Interviewer: What is the target?

Designer: A response regulator receiver protein from Ktedonobacter, possibly just one domain of it.

Interviewer: Here is its sequence: MPKRVLVVEDEADIQTAVRTLLENSDYEVTSAENGLVALELLEQGLQPDILLLDLMTPSMSGYSLLYELHRRGISNTFSTIVMSGDVLTKQQIDLFGIKGFISKPFDIDELQAMIASV

And the starting design, a 68-residue minibinder: MRFSEREVRRFADRLPRRADRSASPQARRFARQLARQLSRSGGDPRIALRLLLQFRQEFRRLRRRRRR

Co-folded model of the target and the binder:
């Protein structure tokens, strides 16, 4: 069974490129343009194995998504990988149950390796 | 799977347009450089994703410097 990835990304071209990259590696991909859409998909019954969350721009909705997943107690129902230009603290990683963090997401080998590891 | 020539052209056209909304000549030059690399990529999704992510990170950095 292919692993299911929910990609949260507000840049349409990046979203398309991530989907194509992952589908080439036999992942099943669902995309959301922001945290609100991602929450709606989860509420409608989407059950991803992996949440790939882009926090680089303008990411109040991305952090809000992480907080809301934590508040609802569902942070551990999938493996969360964060793409960010900012460094997350250990406290944030522990709080949100983040399994992977990619500070230089343009390193595609690192990105693919992280996704495969979880 | 590779991006089609049409998709690559769309990616390459959008980078300079996004940079044009910035008043930064450096951002525009960077966007044109990356658009050229995208056009030469052959539709490879690894190359396209790397360039798109690289542009966004550098564009954000360049815009911050312009706010002074």

Where do they meet?

Designer: The binder's third helix lies across target helices and loops, where hydrophobic Ile14, Phe106 and Ile108 sit among acidic residues. Every structure here is computed, so read each effect on binding as a prediction rather than a measurement.

Interviewer: Would F11W with R46A likely compromise the binder's hold?

Designer: Yes, likely severely. Binder Phe11 rests against target Asp13. Binder Arg46 lies along target Leu21 and Ile108, forms a salt bridge with Asp109 and hydrogen-bonds to Gln112. Alanine cannot reach that far, but the mutant has no reliable placement, so either edit could be responsible.

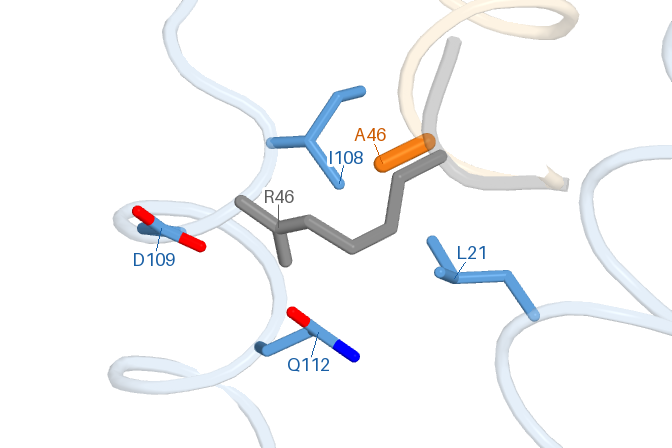
R46A near target Leu21, Ile108, Asp109 and Gln112, with the old side chain gray, the new one orange and target residues blue. In every panel, a dashed line is a polar contact in that particular model; a bond that most other predictions lack is treated as absent in the text.

Interviewer: True or false: with R46L and R56E, it no longer binds as well as the current lead.

Designer: True, it is predicted to bind far less well, with no trustworthy docking. Leucine drops the charge facing target Asp109. Binder Arg56 pairs with target Glu9 and Asp54, which would presumably repel glutamate.

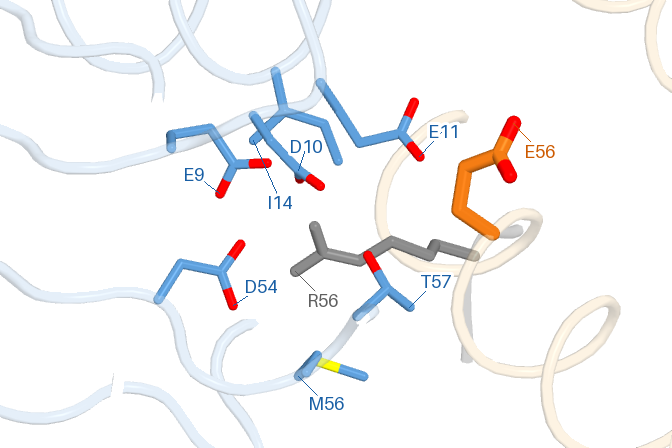
R56E, overlaid on the earlier pose, near target Glu9 and Asp54.

Interviewer: If the current lead acquires F11L and R18P, which way would binding move?

Designer: Sharply downward, most likely, and the pose becomes uncertain. Leucine offers target Asp13 less surface. Proline removes binder Arg18's salt bridge to target Glu11 and may disturb the first helix.

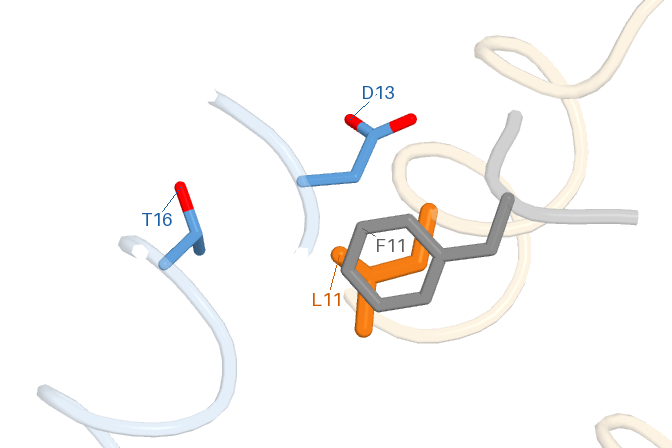
F11L near target Asp13 and Thr16.

Interviewer: After P45L and R60L, how well does it bind?

Designer: Probably far less well, with no clear arrangement emerging. Binder Pro45 touches target Thr20 and may help start the third helix. Binder Arg60 bonds to target Met56's backbone and pairs with Asp86, which leucine's side chain cannot do. The two effects are inseparable here.

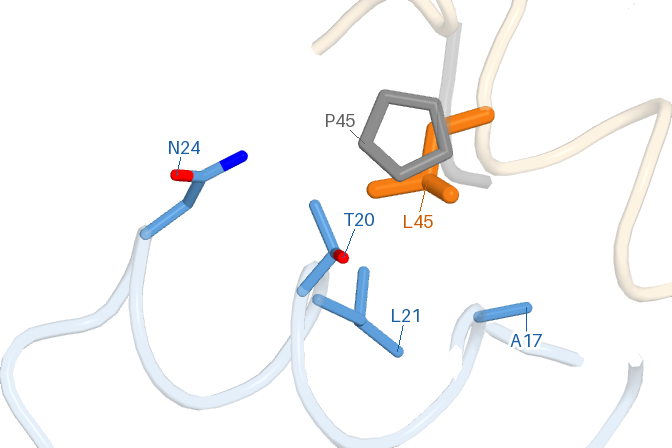
P45L near target Ala17, Thr20, Leu21 and Asn24.

Interviewer: Would M1R with R56Q likely weaken the hold?

Designer: Unlikely; it probably stays about the same, so the starting design remains the current lead. Binder Arg1 keeps methionine's contacts with target Thr20 and Asn24. Binder Gln56 trades the salt bridges for hydrogen bonds to target Glu11 and Lys104. Opposing effects could be cancelling.

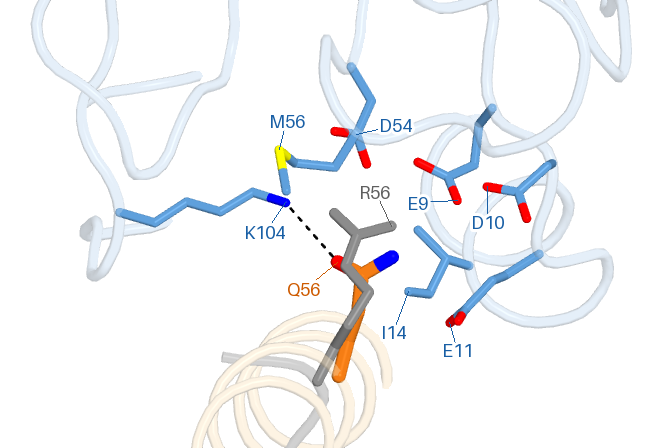
R56Q near target Glu9, Glu11, Asp54 and Lys104.

Interviewer: True or false: R46F alone leaves it binding less well.

Designer: True, far less well in the prediction, without a dependable pose. A ring might suit target Leu21 and Ile108, but it cannot replace the bonds to Asp109 and Gln112. Hydrophobic bulk seems insufficient.

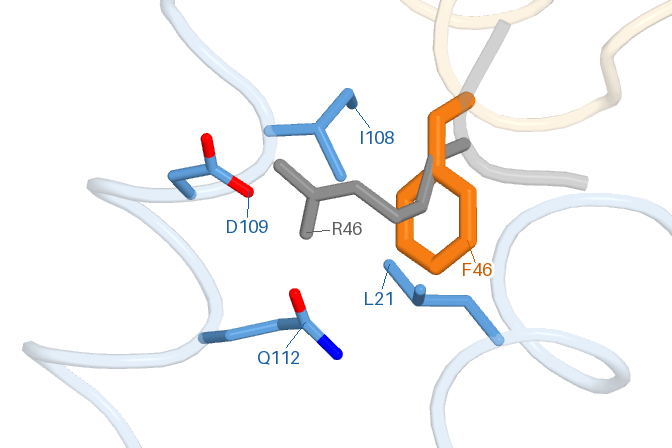
R46F near target Leu21, Ile108, Asp109 and Gln112.

Interviewer: Suppose the current lead gains R46M and L52F. Which direction?

Designer: Steeply downward, most likely; the docking is unresolved. Methionine is long and flexible like arginine, but uncharged. Binder Leu52 fits against target Asp13 and Ile14, where a ring might also cause crowding.

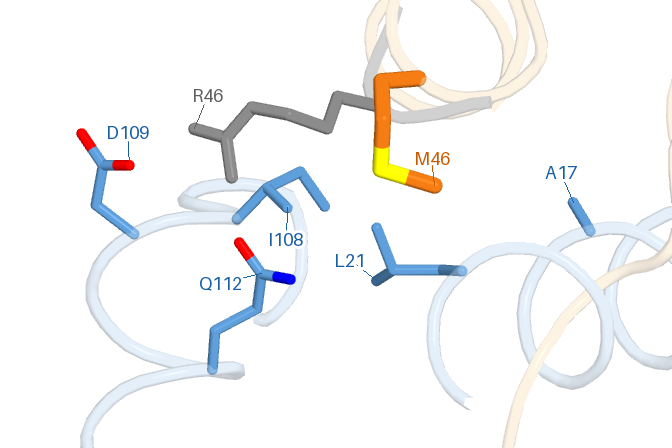
R46M, overlaid on the earlier pose, near target Leu21, Ile108 and Asp109.

Interviewer: How well does it bind after R46M and R56N?

Designer: Probably much less well, again with no credible placement. The binder loses the positive charges facing target Asp109 on one side and Glu9 and Asp54 on the other, a plausible cause.

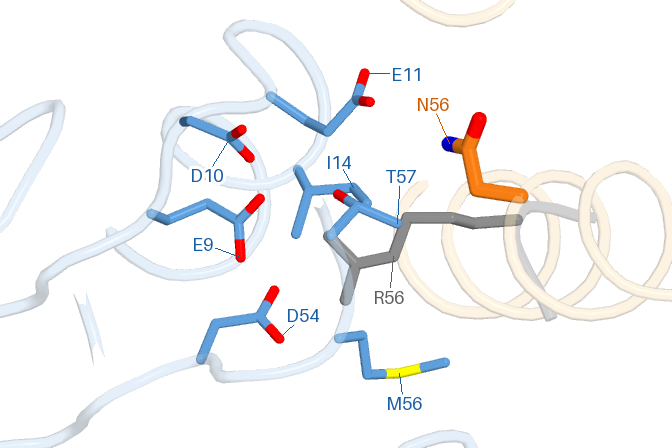
R56N, overlaid on the earlier pose, near target Glu9 and Asp54.

Interviewer: Would F59M likely compromise the hold?

Designer: Unlikely; it would probably tighten, and this mutant becomes the current lead. Neither side chain at this third-helix position touches the target consistently, so the contacts do not explain the gain.

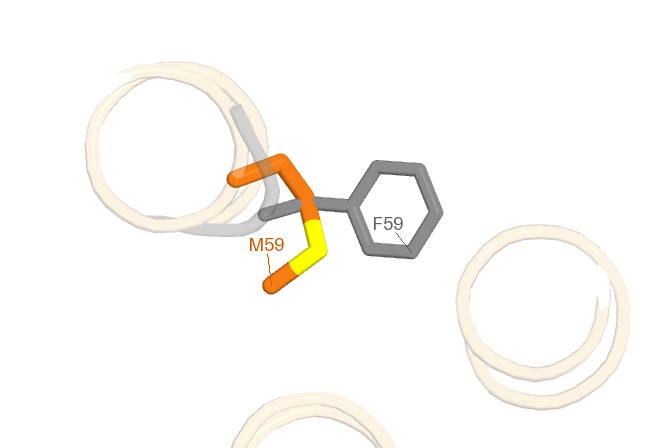
F59M, with no target residue close enough to draw.

Interviewer: True or false: with E5R, it falls behind the current lead.

Designer: False; it is expected to bind about as well, and the edit is set aside. This first-helix position has no lasting target contact with either charge.

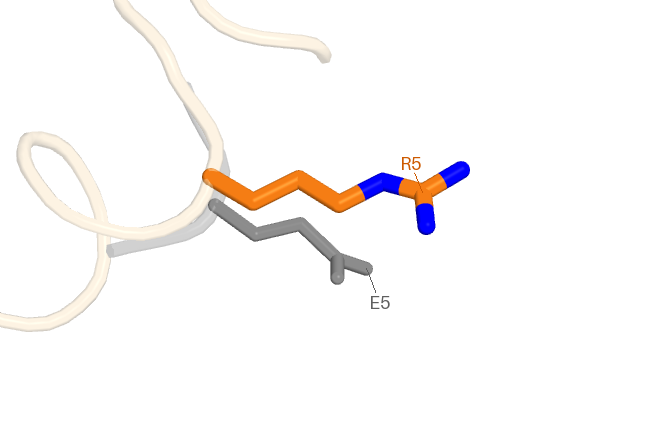
E5R, with no target residue near enough to show.

Interviewer: If the current lead takes R56Q alone, where does binding go?

Designer: Downward, most likely. Binder Gln56 hydrogen-bonds to target Glu9 and Lys104 and still touches Ile14, but the salt bridges to Glu9 and Asp54 disappear. Neutral bonds seem a poorer match for this acidic cluster.

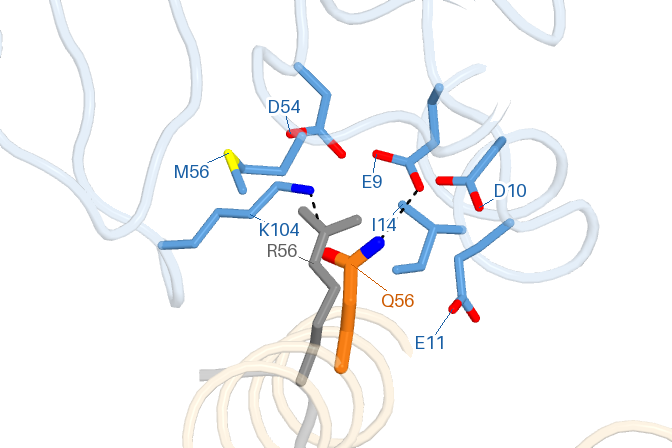
R56Q near target Glu9, Ile14, Asp54 and Lys104.

Interviewer: And how well does it bind after L53N?

Designer: Probably far less well, with no convincing pose. Binder Leu53 nestles among target Ile14, Pro105 and Phe106. Burying a polar amide among those nonpolar groups is presumably costly.

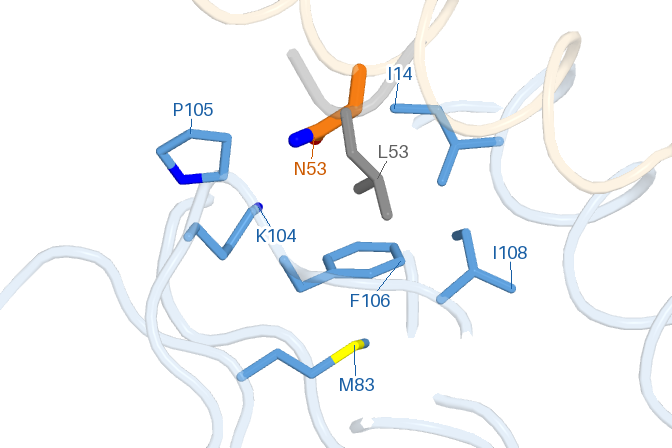
L53N near target Ile14, Pro105 and Phe106.

Interviewer: Would F3A likely loosen the hold?

Designer: Yes, likely by a lot. From the binder's opening loop, Phe3 covers target Thr16, Ala17 and Thr20, while alanine makes no sustained contact. Binder Phe11 picks up target Thr16, apparently without compensating.

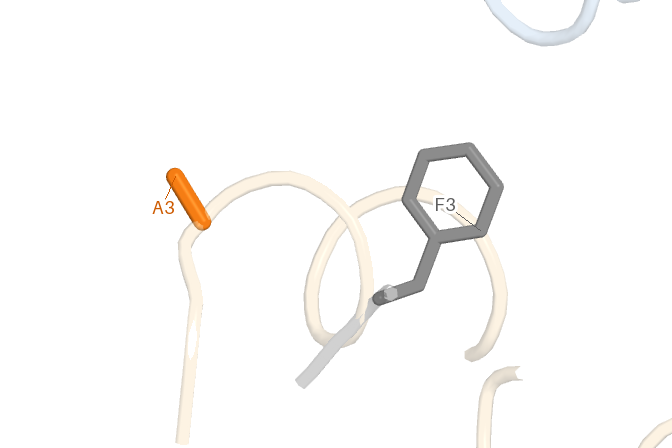
F3A, with the old binder overlaid on the new pose and no target residue close enough to draw.

Interviewer: True or false: with M1R alone, it binds less well than the current lead.

Designer: False; it is predicted to bind better, and becomes the current lead. Binder Arg1 keeps the backbone hydrogen bond to target Asn24 and adds contact with Thr20, which Met1 lacks in the preceding lead. That may help, and the gain fits the idea that M1R offsets R56Q when they are paired.

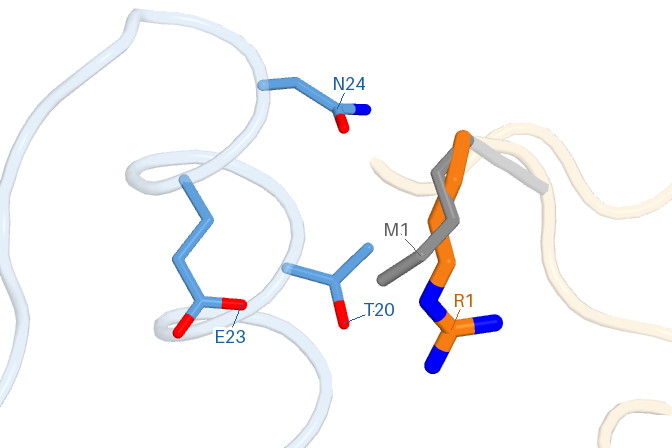
M1R near target Thr20, Glu23 and Asn24.

Interviewer: Imagine adding R10G and P16L. Which way would binding move?

Designer: Upward, most likely, and both are carried forward. Binder Arg10's salt bridge to target Asp13 goes, as does binder Arg1's contact with target Thr20, while binder Arg56 gains a bridge to target Glu11. Neither new residue stays in contact with the target. Replacing proline might steady the first helix, but neither edit can take sole credit.

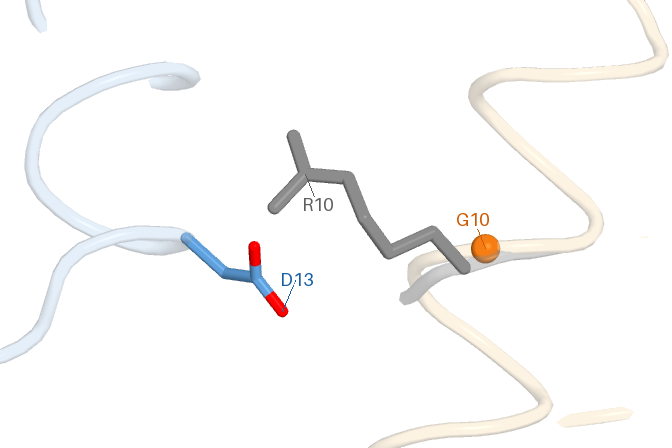
R10G near target Asp13.

Interviewer: After F3T, how well does it bind?

Designer: Probably far less well. Threonine only grazes target Thr20, leaving Thr16 and Ala17 without the ring's cover. Together with alanine, it suggests this position needs a broad nonpolar surface.

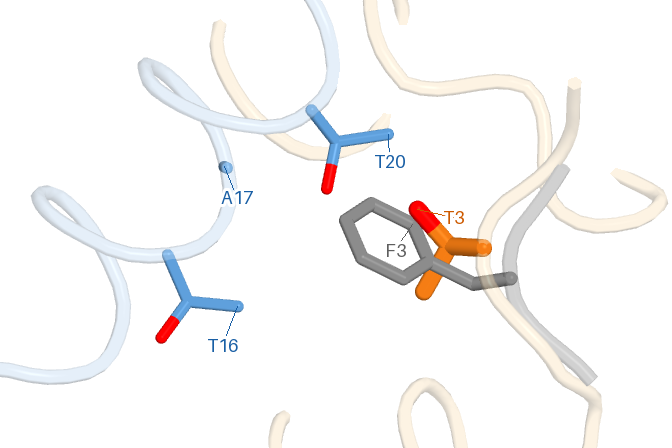
F3T near target Thr16, Ala17 and Thr20.

Interviewer: Would R46K with R60Y likely compromise the hold?

Designer: Unlikely; it probably stays about the same, and the current lead stands. Binder Lys46 keeps target Ile108 and the Asp109 salt bridge, though it loses Leu21 and Gln112. Binder Tyr60 gives up target Met56. Every mutant with an uncharged residue at 46 fares far worse, so positive charge looks like the key feature.

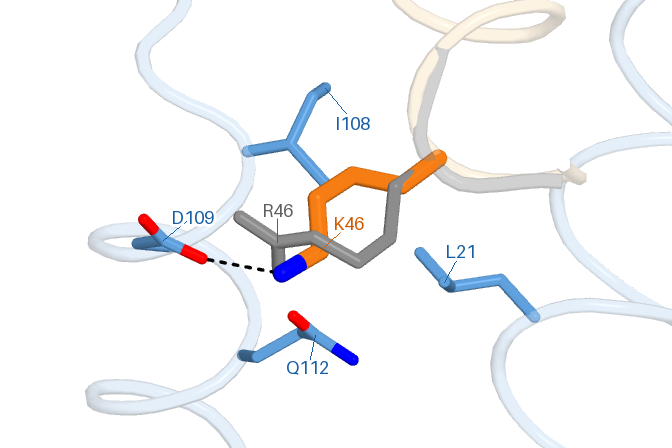
R46K near target Leu21, Ile108, Asp109 and Gln112.

Interviewer: True or false: with R14H and L53F, it no longer binds as well.

Designer: False; predicted binding is about equal, so neither is kept. Binder His14 replaces the salt bridge to target Asp13 with a hydrogen bond. Binder Phe53 retains leucine's partners and also reaches target Met83, suggesting room for a ring.

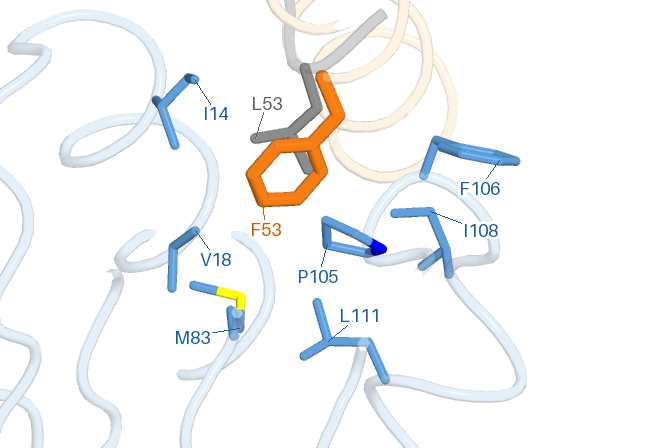
L53F near target Ile14, Met83, Pro105 and Phe106.

Interviewer: Which design comes out best overall?

Designer: The one carrying M1R, R10G, P16L and F59M. Its interface is modelled with confidence, and it is predicted to bind far better than the start: RRFSEREVRGFADRLLRRADRSASPQARRFARQLARQLSRSGGDPRIALRLLLQFRQEMRRLRRRRRR

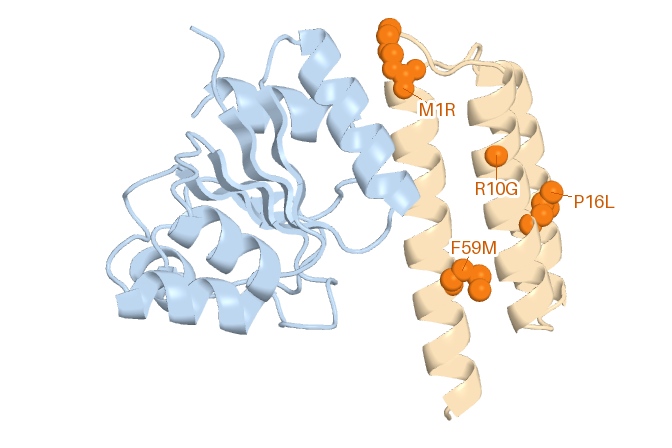
The final complex, with the target pale blue, the binder pale orange and side chains that differ from the start as orange spheres.

Interviewer: What does this target want from a binder?

Designer: The predictions favor a hydrophobic center flanked by positive charges. Binder position 53 wants a nonpolar side chain against target Ile14, Pro105 and Phe106: leucine, or possibly phenylalanine. Binder Leu49 and Leu52 extend that surface, though neither is tested alone. A large ring at binder position 3 covers target Thr16, Ala17 and Thr20.

On the flanks, they favor arginine or perhaps lysine at binder position 46, facing target Asp109, and arginine at 56, facing target Glu9, Glu11 and Asp54. Arginine also suits the binder's first position. Some charges, such as binder Arg10, appear dispensable, and positions away from the interface can still matter. Avoid neutralizing 46 or 56, shrinking 3, or making 53 polar.